# Changing an antibody Fv against a BlaI/MecI/CopY family transcriptional regulator

Target sequence: MGDAKLGLVETHFAEIIWAHEPIGSRELAEICSRELNWKRPTTYNVLRKLCEKGIFQNVKGVVSSVLSREEYYGMQGEEFVEEAFRGSLPAFIAAFTSRKQLSDKEIAEIMNIINGEKG

Starting Fv, numbered sequentially along its heavy (H:) and light (L:) chains: VH: QITLKESGPTLVKPTQTLTLTCTVSGFSLTSNDVNWIRQPPGKALEWLGVIFSSGYKSYNAAFMSRLTITKDNSKNQVVLTMNNMDPVDTATYYCARADEESEMIVFGYWGQGTLVTVSS VL: DIQMTQSPSSLSASVGDRVTITCKASQDIDKYLAWYQQKPGKAPKLLIYDASKRHTGVPDRFSGSGYGTDFTFTISSLQPEDIATYFCQQDASRGLTFGQGTKLEIK

Computed backbone of the complex, before any changes:
Amino acid sequence: MGDAKLGLVETHFAEIIWAHEPIGSRELAEICSRELNWKRPTTYNVLRKLCEKGIFQNVKGVVSSVLSREEYYGMQGEEFVEEAFRGSLPAFIAAFTSRKQLSDKEIAEIMNIINGEKG
Amino acid sequence: QITLKESGPTLVKPTQTLTLTCTVSGFSLTSNDVNWIRQPPGKALEWLGVIFSSGYKSYNAAFMSRLTITKDNSKNQVVLTMNNMDPVDTATYYCARADEESEMIVFGYWGQGTLVTVSS
Amino acid sequence: DIQMTQSPSSLSASVGDRVTITCKASQDIDKYLAWYQQKPGKAPKLLIYDASKRHTGVPDRFSGSGYGTDFTFTISSLQPEDIATYFCQQDASRGLTFGQGTKLEIK
């Protein structure tokens, strides 16, 4: 979902939401005022934009994720592999491991994750 | 029905600490925010601060050095503590709940207020 | 802090008159302005929020408009019970601020 991609500033805002959800929109605006130096209109406009993108939702002033942090970054990774490696996850892993050697523990953990997903 | 009621002393001497309690009914402090606002006689309202349902607090910068807001969710009480009172702090003190239908903090529900006089 | 300046500071009008009060913000506050009515010895009553939205139970004769820095509050046909002080409030920046008020009297 290419339209769900976040800019740098939007990513910082999204990380705040993922760290505090479920959170009231008024409280979120106070946190963003402190951490991002945003005025309330800015916070609500960006929140509305991200809700339209389907990443977050605002239900009666309570903000929560539609995409978890893990789901979002998983989708970004999928898009990257599609664009840079023609959708080949093995090709991506080969390129990645050519620069970084995986430990036996890391290999076992990855295999366990893959086997759980196939379940 | 939603109600808020301020209680505490009506006369405080300079340098003393003011403690006011807001007792709420008809809503839960675990899902609603409570604000403190004051009004000096014949003057504009002054927002003092808010305690959010989460317990997170935000204070007016002019008062934050001597102001504390706390709450007890199970007792339906929000407590304002203001140190080092001065005659200029004479005012009617209100607790208020924000209206739920607005993105802005607006006060649809107010206590009746309590006049606190600070004098020797 | 964002300062809110109201005009006029006091106003006299007759029953049935159209009354207009303005509020100017020192900085852009988008739509995040509210109007309150306060009678002597009483807590304020919320009339208008988000610049133009009427709070529940508020009569149709009360309305608001504006965006950014210039806001207007209107009573379309003044009633005897509308004697009060009216003031605006912003919440676009850290710390809420209130206007100094407009005292409305009946001639």

Nothing here has been measured: all structures and effects on binding are computed predictions.

## L:R94P

L:R94, in CDR-L3, rests against S33 of the target (target residues carry no prefix). With proline here, the predicted association improves, and this mutant becomes the working design.

Proline keeps the same contact, so the contacts don't explain the gain. Its ring may stiffen the loop in a useful shape.

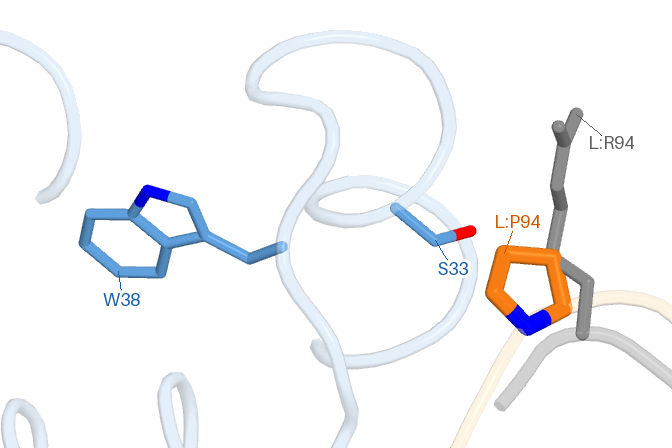
L:R94P beside S33 and W38, with the old side chain gray, the new one orange and target residues blue. Here and below, any dashes link polar atoms that lie close in one sampled model; the text follows the consensus of the predictions, so the two can differ.

## H:S54Y, H:Y56F and L:D91R

In CDR-H2, H:S54 hydrogen-bonds to E27, while H:Y56 lies against E27 and I31 and hydrogen-bonds to R34. In CDR-L3, L:D91 forms a salt bridge with R40. This mutant's affinity is estimated to be far lower than the working design's.

It cannot be placed reliably on the target. Arginine facing R40 would turn attraction into repulsion, though any of the changes could contribute.

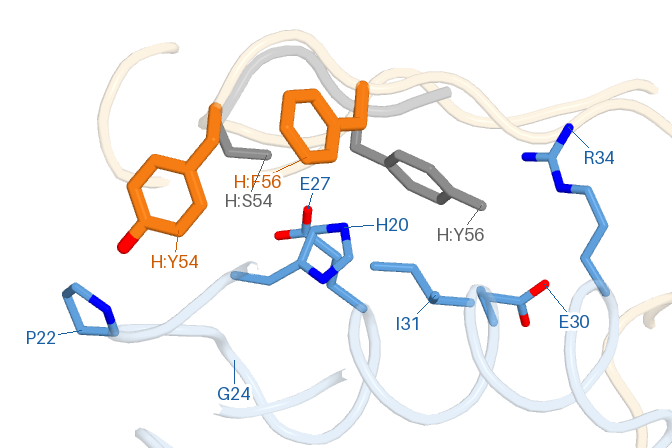
H:Y56F and H:S54Y laid onto the earlier design's pose, near E27, E30, I31 and R34.

## H:S58E

H:S58, in CDR-H2, touches E30 and hydrogen-bonds to it. With glutamate, the binder is predicted to hold the target far less firmly.

No dependable pose emerges. The likely trouble is a larger, negative side chain facing another acid.

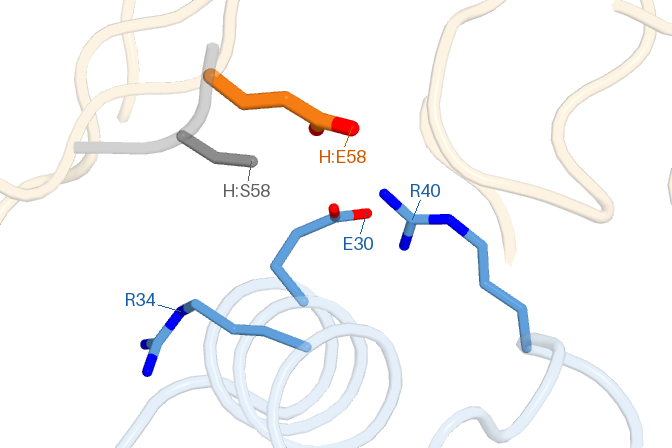
H:S58E with E30, R34 and R40.

## H:Y56F, H:A98E and L:D91R

H:A98, in CDR-H3, only grazes R26, while H:Y56 bonds to R34 and L:D91 pairs with R40. With these changes, the modelled association deteriorates sharply.

The binder's placement is uncertain. Phenylalanine lacks the hydroxyl for R34, and arginine would repel R40, so both are suspects, but neither is tested alone.

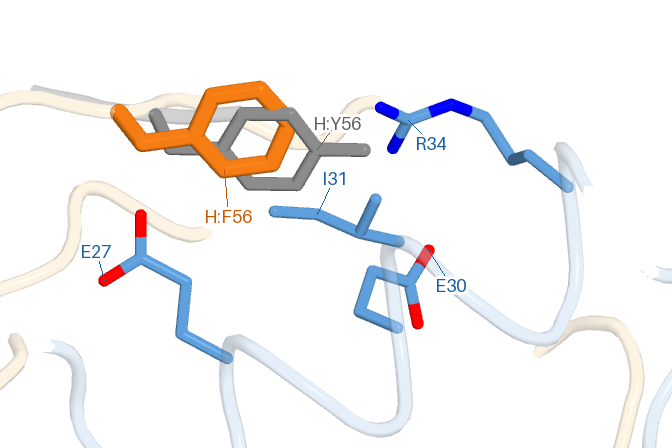
H:Y56F with E27, E30, I31 and R34.

## L:A92E

L:A92, in CDR-L3, sits against P41 and bonds backbone to backbone with R40. The glutamate mutant's estimated affinity is lower than the working design's.

There is no trustworthy pose to inspect. Although K39 and R40 are positive, a charge may be poorly tolerated against the nonpolar ring of P41.

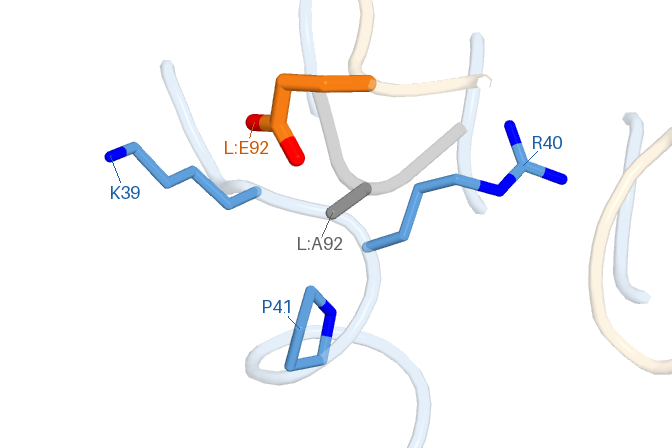
L:A92E with K39, R40 and P41.

## H:M104I

H:M104, in CDR-H3, brushes R26 and R40. With isoleucine, the binder is expected to hold the target about as firmly, and methionine stays.

A backbone hydrogen bond to R26 appears, and L:D91 no longer sits close to the like-charged E30. Neither brings a clear benefit, and the side chain itself may be too peripheral for this swap to matter.

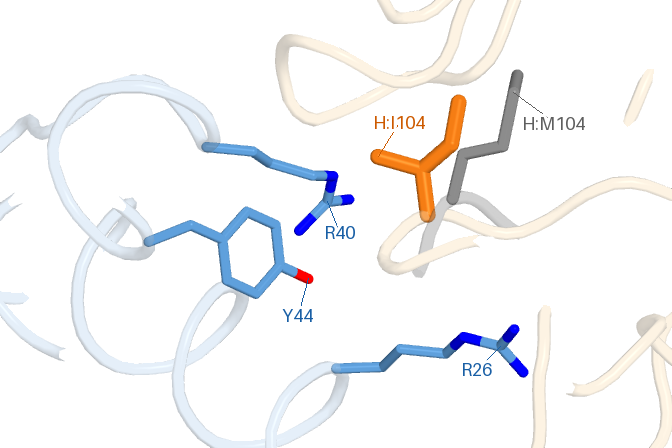
H:M104I with R26, R40 and Y44.

## H:D33E, H:I105T and L:A92V

H:D33, in CDR-H1, has no lasting target contact. H:I105, in CDR-H3, skims R26, E30 and R40, and L:A92 meets R40 and P41. With these changes, the computed association improves, and all three join the working design.

H:E33 forms a salt bridge with R26, probably thanks to its longer reach. H:T105 leans on R26 and hydrogen-bonds to R40, while L:V92 keeps alanine's contacts and adds K39. Elsewhere, L:D30 leaves P41, L:Y32 leaves Y44, and L:D91 is no longer close to E30. No single change can be given the credit.

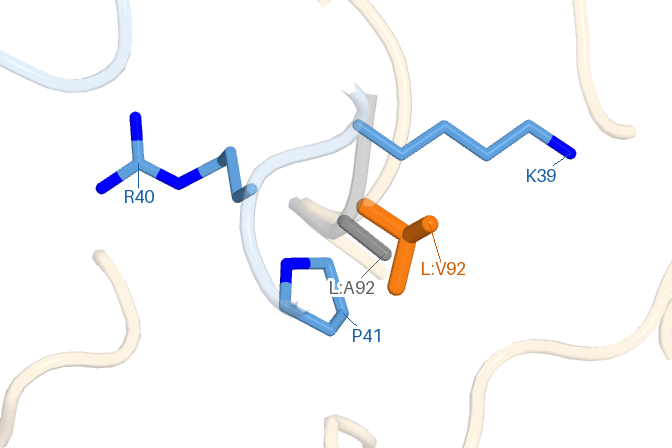
L:A92V with K39, R40 and P41.

## H:T105L

H:T105 touches R26 and hydrogen-bonds to R40. The leucine mutant's affinity is estimated to be close to the working design's, so threonine stays.

Leucine keeps the R26 contact but loses the hydrogen bond, suggesting that this bond is dispensable.

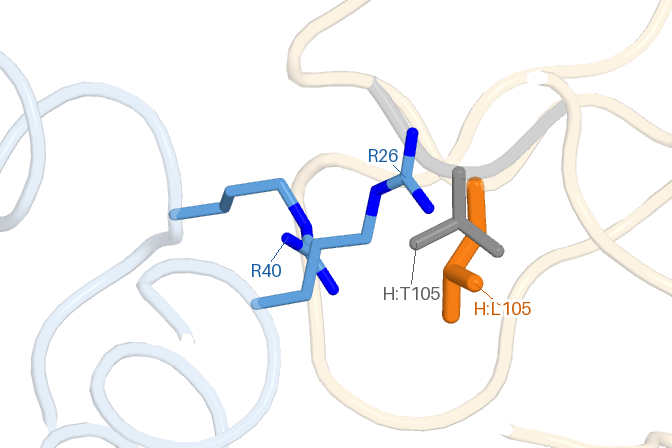
H:T105L with R26 and R40.

## H:S58R, H:E103W and L:Y32M

H:S58 bonds to E30. H:E103, in CDR-H3, lies against Y44 and forms a salt bridge with R48, while L:Y32, in CDR-L1, touches P41. With these changes, the binder is predicted to grip less firmly.

H:R58 pairs with E30 but approaches the positive R40. H:W103 gives up R48 while reaching L47 and N58, and L:M32 touches P41 and Y44. Meanwhile, H:Y56 comes away from E27 and I31, and L:D91 loses its backbone bond to R40. These disturbances may outweigh the new contacts.

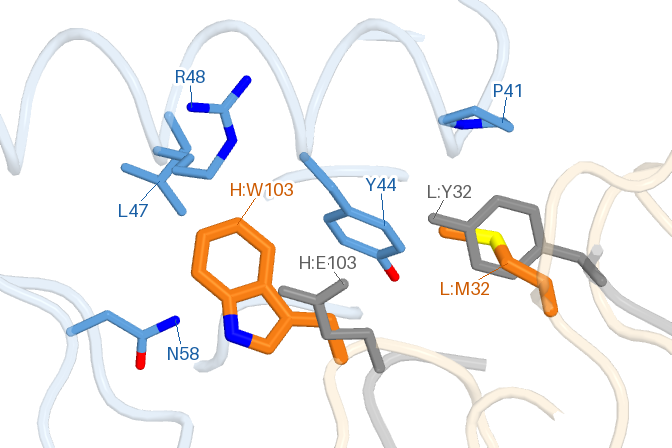
H:E103W and L:Y32M with P41, Y44, L47, R48 and N58.

## H:S58D

This change replaces the serine that hydrogen-bonds to E30 with aspartate. The predicted association deteriorates greatly.

Aspartate still touches E30, but like charges now meet where the hydrogen bond was. Since both acids fare badly here, charge is a likelier cause than length.

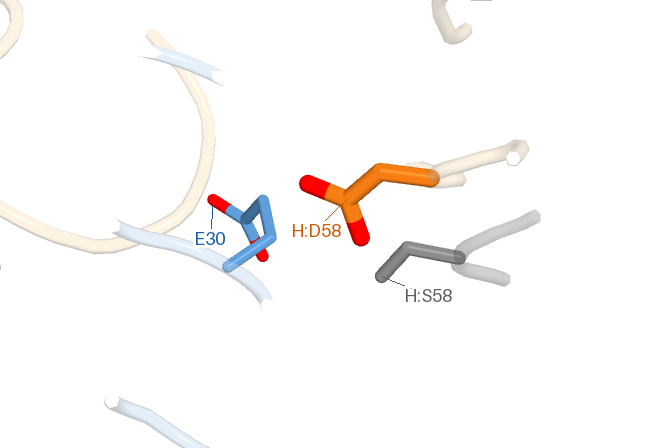
H:S58D beside E30.

## H:F52N, H:M104D and L:D91W

H:F52, in CDR-H2, lies across R26, E27 and E30. H:M104 grazes R26, and L:D91 pairs with R40. This mutant's estimated affinity falls far below the working design's.

Its pose is unresolved. Losing both a broad aromatic contact and a salt bridge is a plausible cause, though the effects cannot be separated.

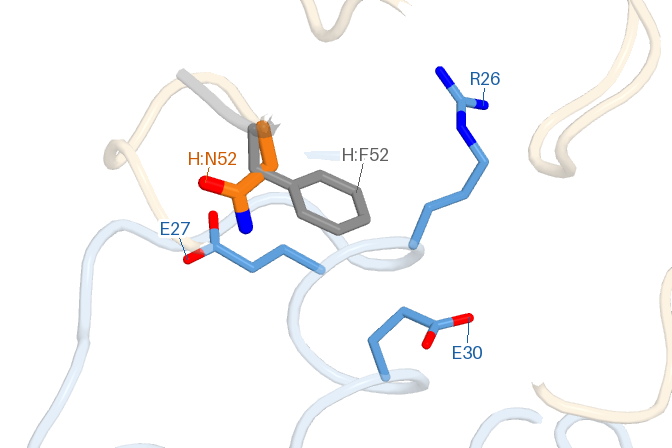
H:F52N laid onto the earlier design's pose, with R26, E27 and E30.

## H:F52A, L:Y32G and L:D91F

H:F52 covers the target helix at R26, E27 and E30, L:Y32 meets P41, and L:D91 offsets the charge of R40. With these changes, the binder is expected to hold on much more weakly.

No convincing placement is found. Alanine and glycine probably leave gaps where rings were, and phenylalanine cannot form a salt bridge.

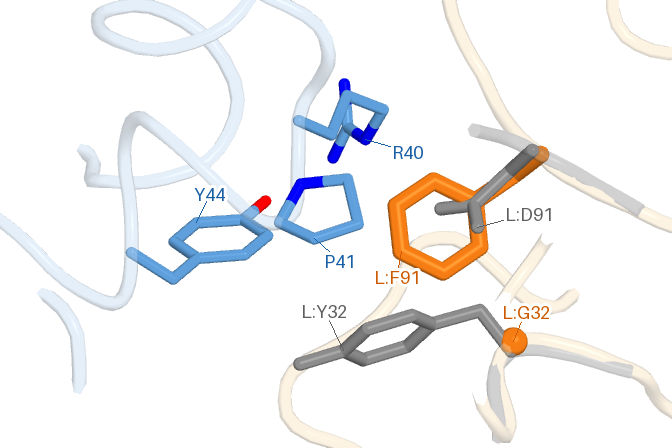
L:D91F and L:Y32G laid onto the earlier design's pose, with R40, P41 and Y44.

## H:D99T and L:S93L

H:D99, in CDR-H3, makes a backbone hydrogen bond to R26, while L:S93, in CDR-L3, has no consistent contact. With this pair, the modelled association improves, and both changes enter the working design.

H:T99 only brushes R26, but L:L93 settles against A29, E30, S33 and R40 and makes a backbone hydrogen bond to K39. H:E103 trades its R48 salt bridge for hydrogen bonds to S25 and N58. L:D30 regains P41, while L:Q27 and L:V92 let go of K39. Leucine plausibly helps by filling unused space, although it is not tested apart from H:D99T.

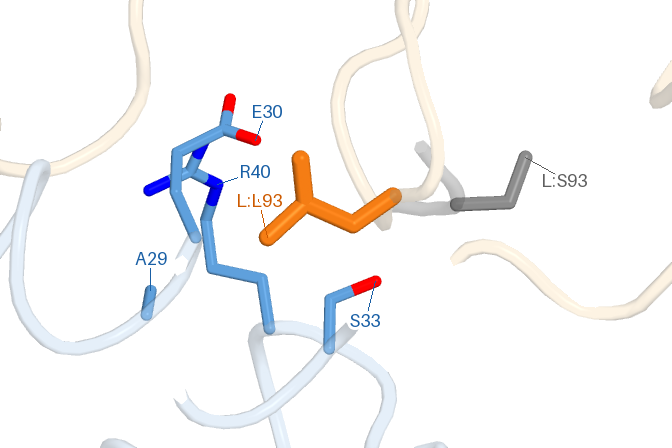
L:S93L with A29, E30, S33 and R40.

## L:L93E

L:L93 nestles among A29, E30, S33 and R40. The glutamate mutant's affinity is estimated to be lower than the working design's.

Glutamate forms a salt bridge with K39 and a backbone bond to R40, but gives up leucine's packing. H:E103 swaps S25 and N58 for R48 again, and L:D30 loses P41. The new charge pair apparently cannot replace a snug nonpolar fit.

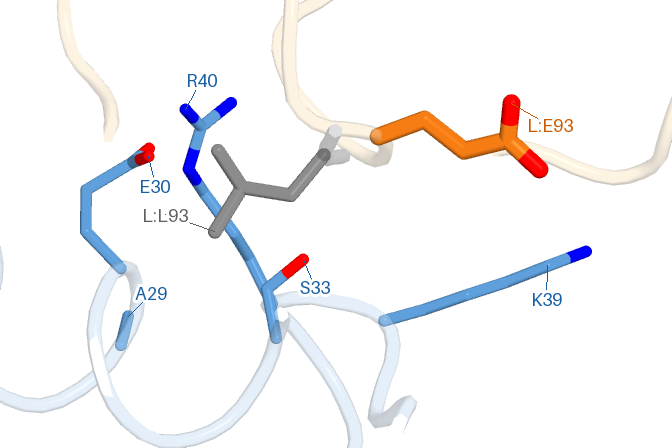
L:L93E with A29, E30, S33, K39 and R40.

## L:L93D

Aspartate now replaces the same leucine, which spans A29, E30, S33 and R40. The binder is predicted to hold the target far less firmly.

The new residue's contact is a salt bridge with K39, and H:E103 and L:D30 shift as they do with glutamate. Being shorter, aspartate offers even less nonpolar surface, which may explain the larger loss.

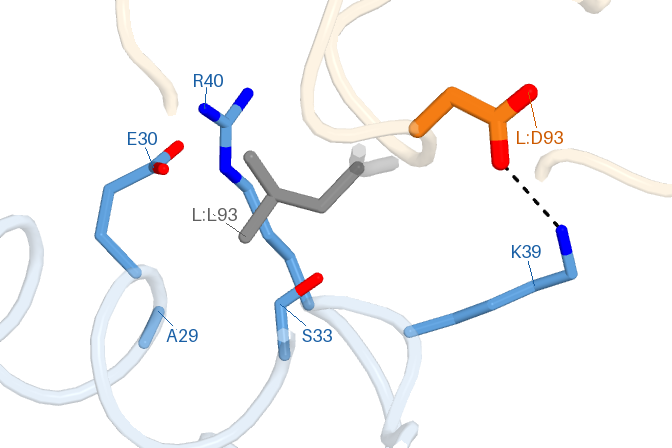
L:L93D with A29, E30, S33, K39 and R40.

## L:V92I

L:V92 rests on P41 and bonds to the backbone of R40. With isoleucine, the computed association seems to hold, and valine stays.

Isoleucine keeps those contacts and also reaches K39. Valine may already supply the packing that matters here.

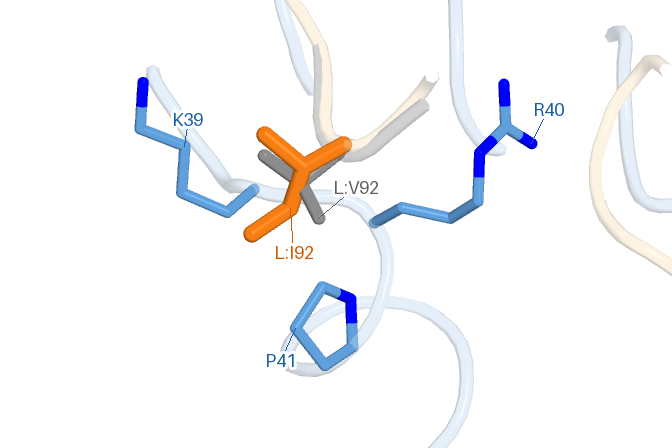
L:V92I with K39, R40 and P41.

## The final design

The best design carries H:D33E, H:D99T, H:I105T, L:A92V, L:S93L and L:R94P. It is predicted to bind far better than the starting Fv, and its interface is modelled with confidence.

Final sequence: VH: QITLKESGPTLVKPTQTLTLTCTVSGFSLTSNEVNWIRQPPGKALEWLGVIFSSGYKSYNAAFMSRLTITKDNSKNQVVLTMNNMDPVDTATYYCARATEESEMTVFGYWGQGTLVTVSS VL: DIQMTQSPSSLSASVGDRVTITCKASQDIDKYLAWYQQKPGKAPKLLIYDASKRHTGVPDRFSGSGYGTDFTFTISSLQPEDIATYFCQQDVLPGLTFGQGTKLEIK

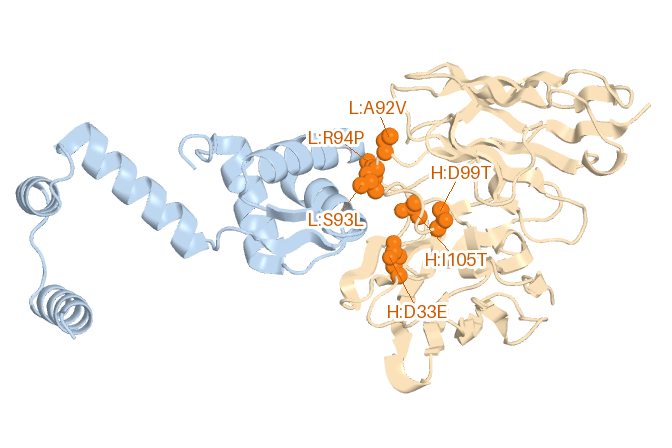
The final complex, with the target pale blue, the binder pale orange and side chains that differ from the start as orange spheres.

## What this target wants

Along the target helix from R26 to R34, the predictions favor an acid that reaches R26 from H:33, aromatic rings at H:52 and H:56, and small hydrogen-bond donors at H:54 and H:58. Only H:58 is probed alone, so the others rest on modelled contacts and combined changes.

Around R40, P41 and Y44, they favor aspartate at L:91, valine or isoleucine at L:92, and leucine at L:93 to bridge the two patches, followed by proline at L:94. L:Y32 and H:E103 cover Y44, though these, like L:D91, are only changed in combination. H:104 and H:105 tolerate modest swaps.

The predictions argue against acids at H:58, L:92 and L:93, even where a salt bridge is on offer, and against combinations that remove the H:F52 ring or the pairing of L:D91 with R40.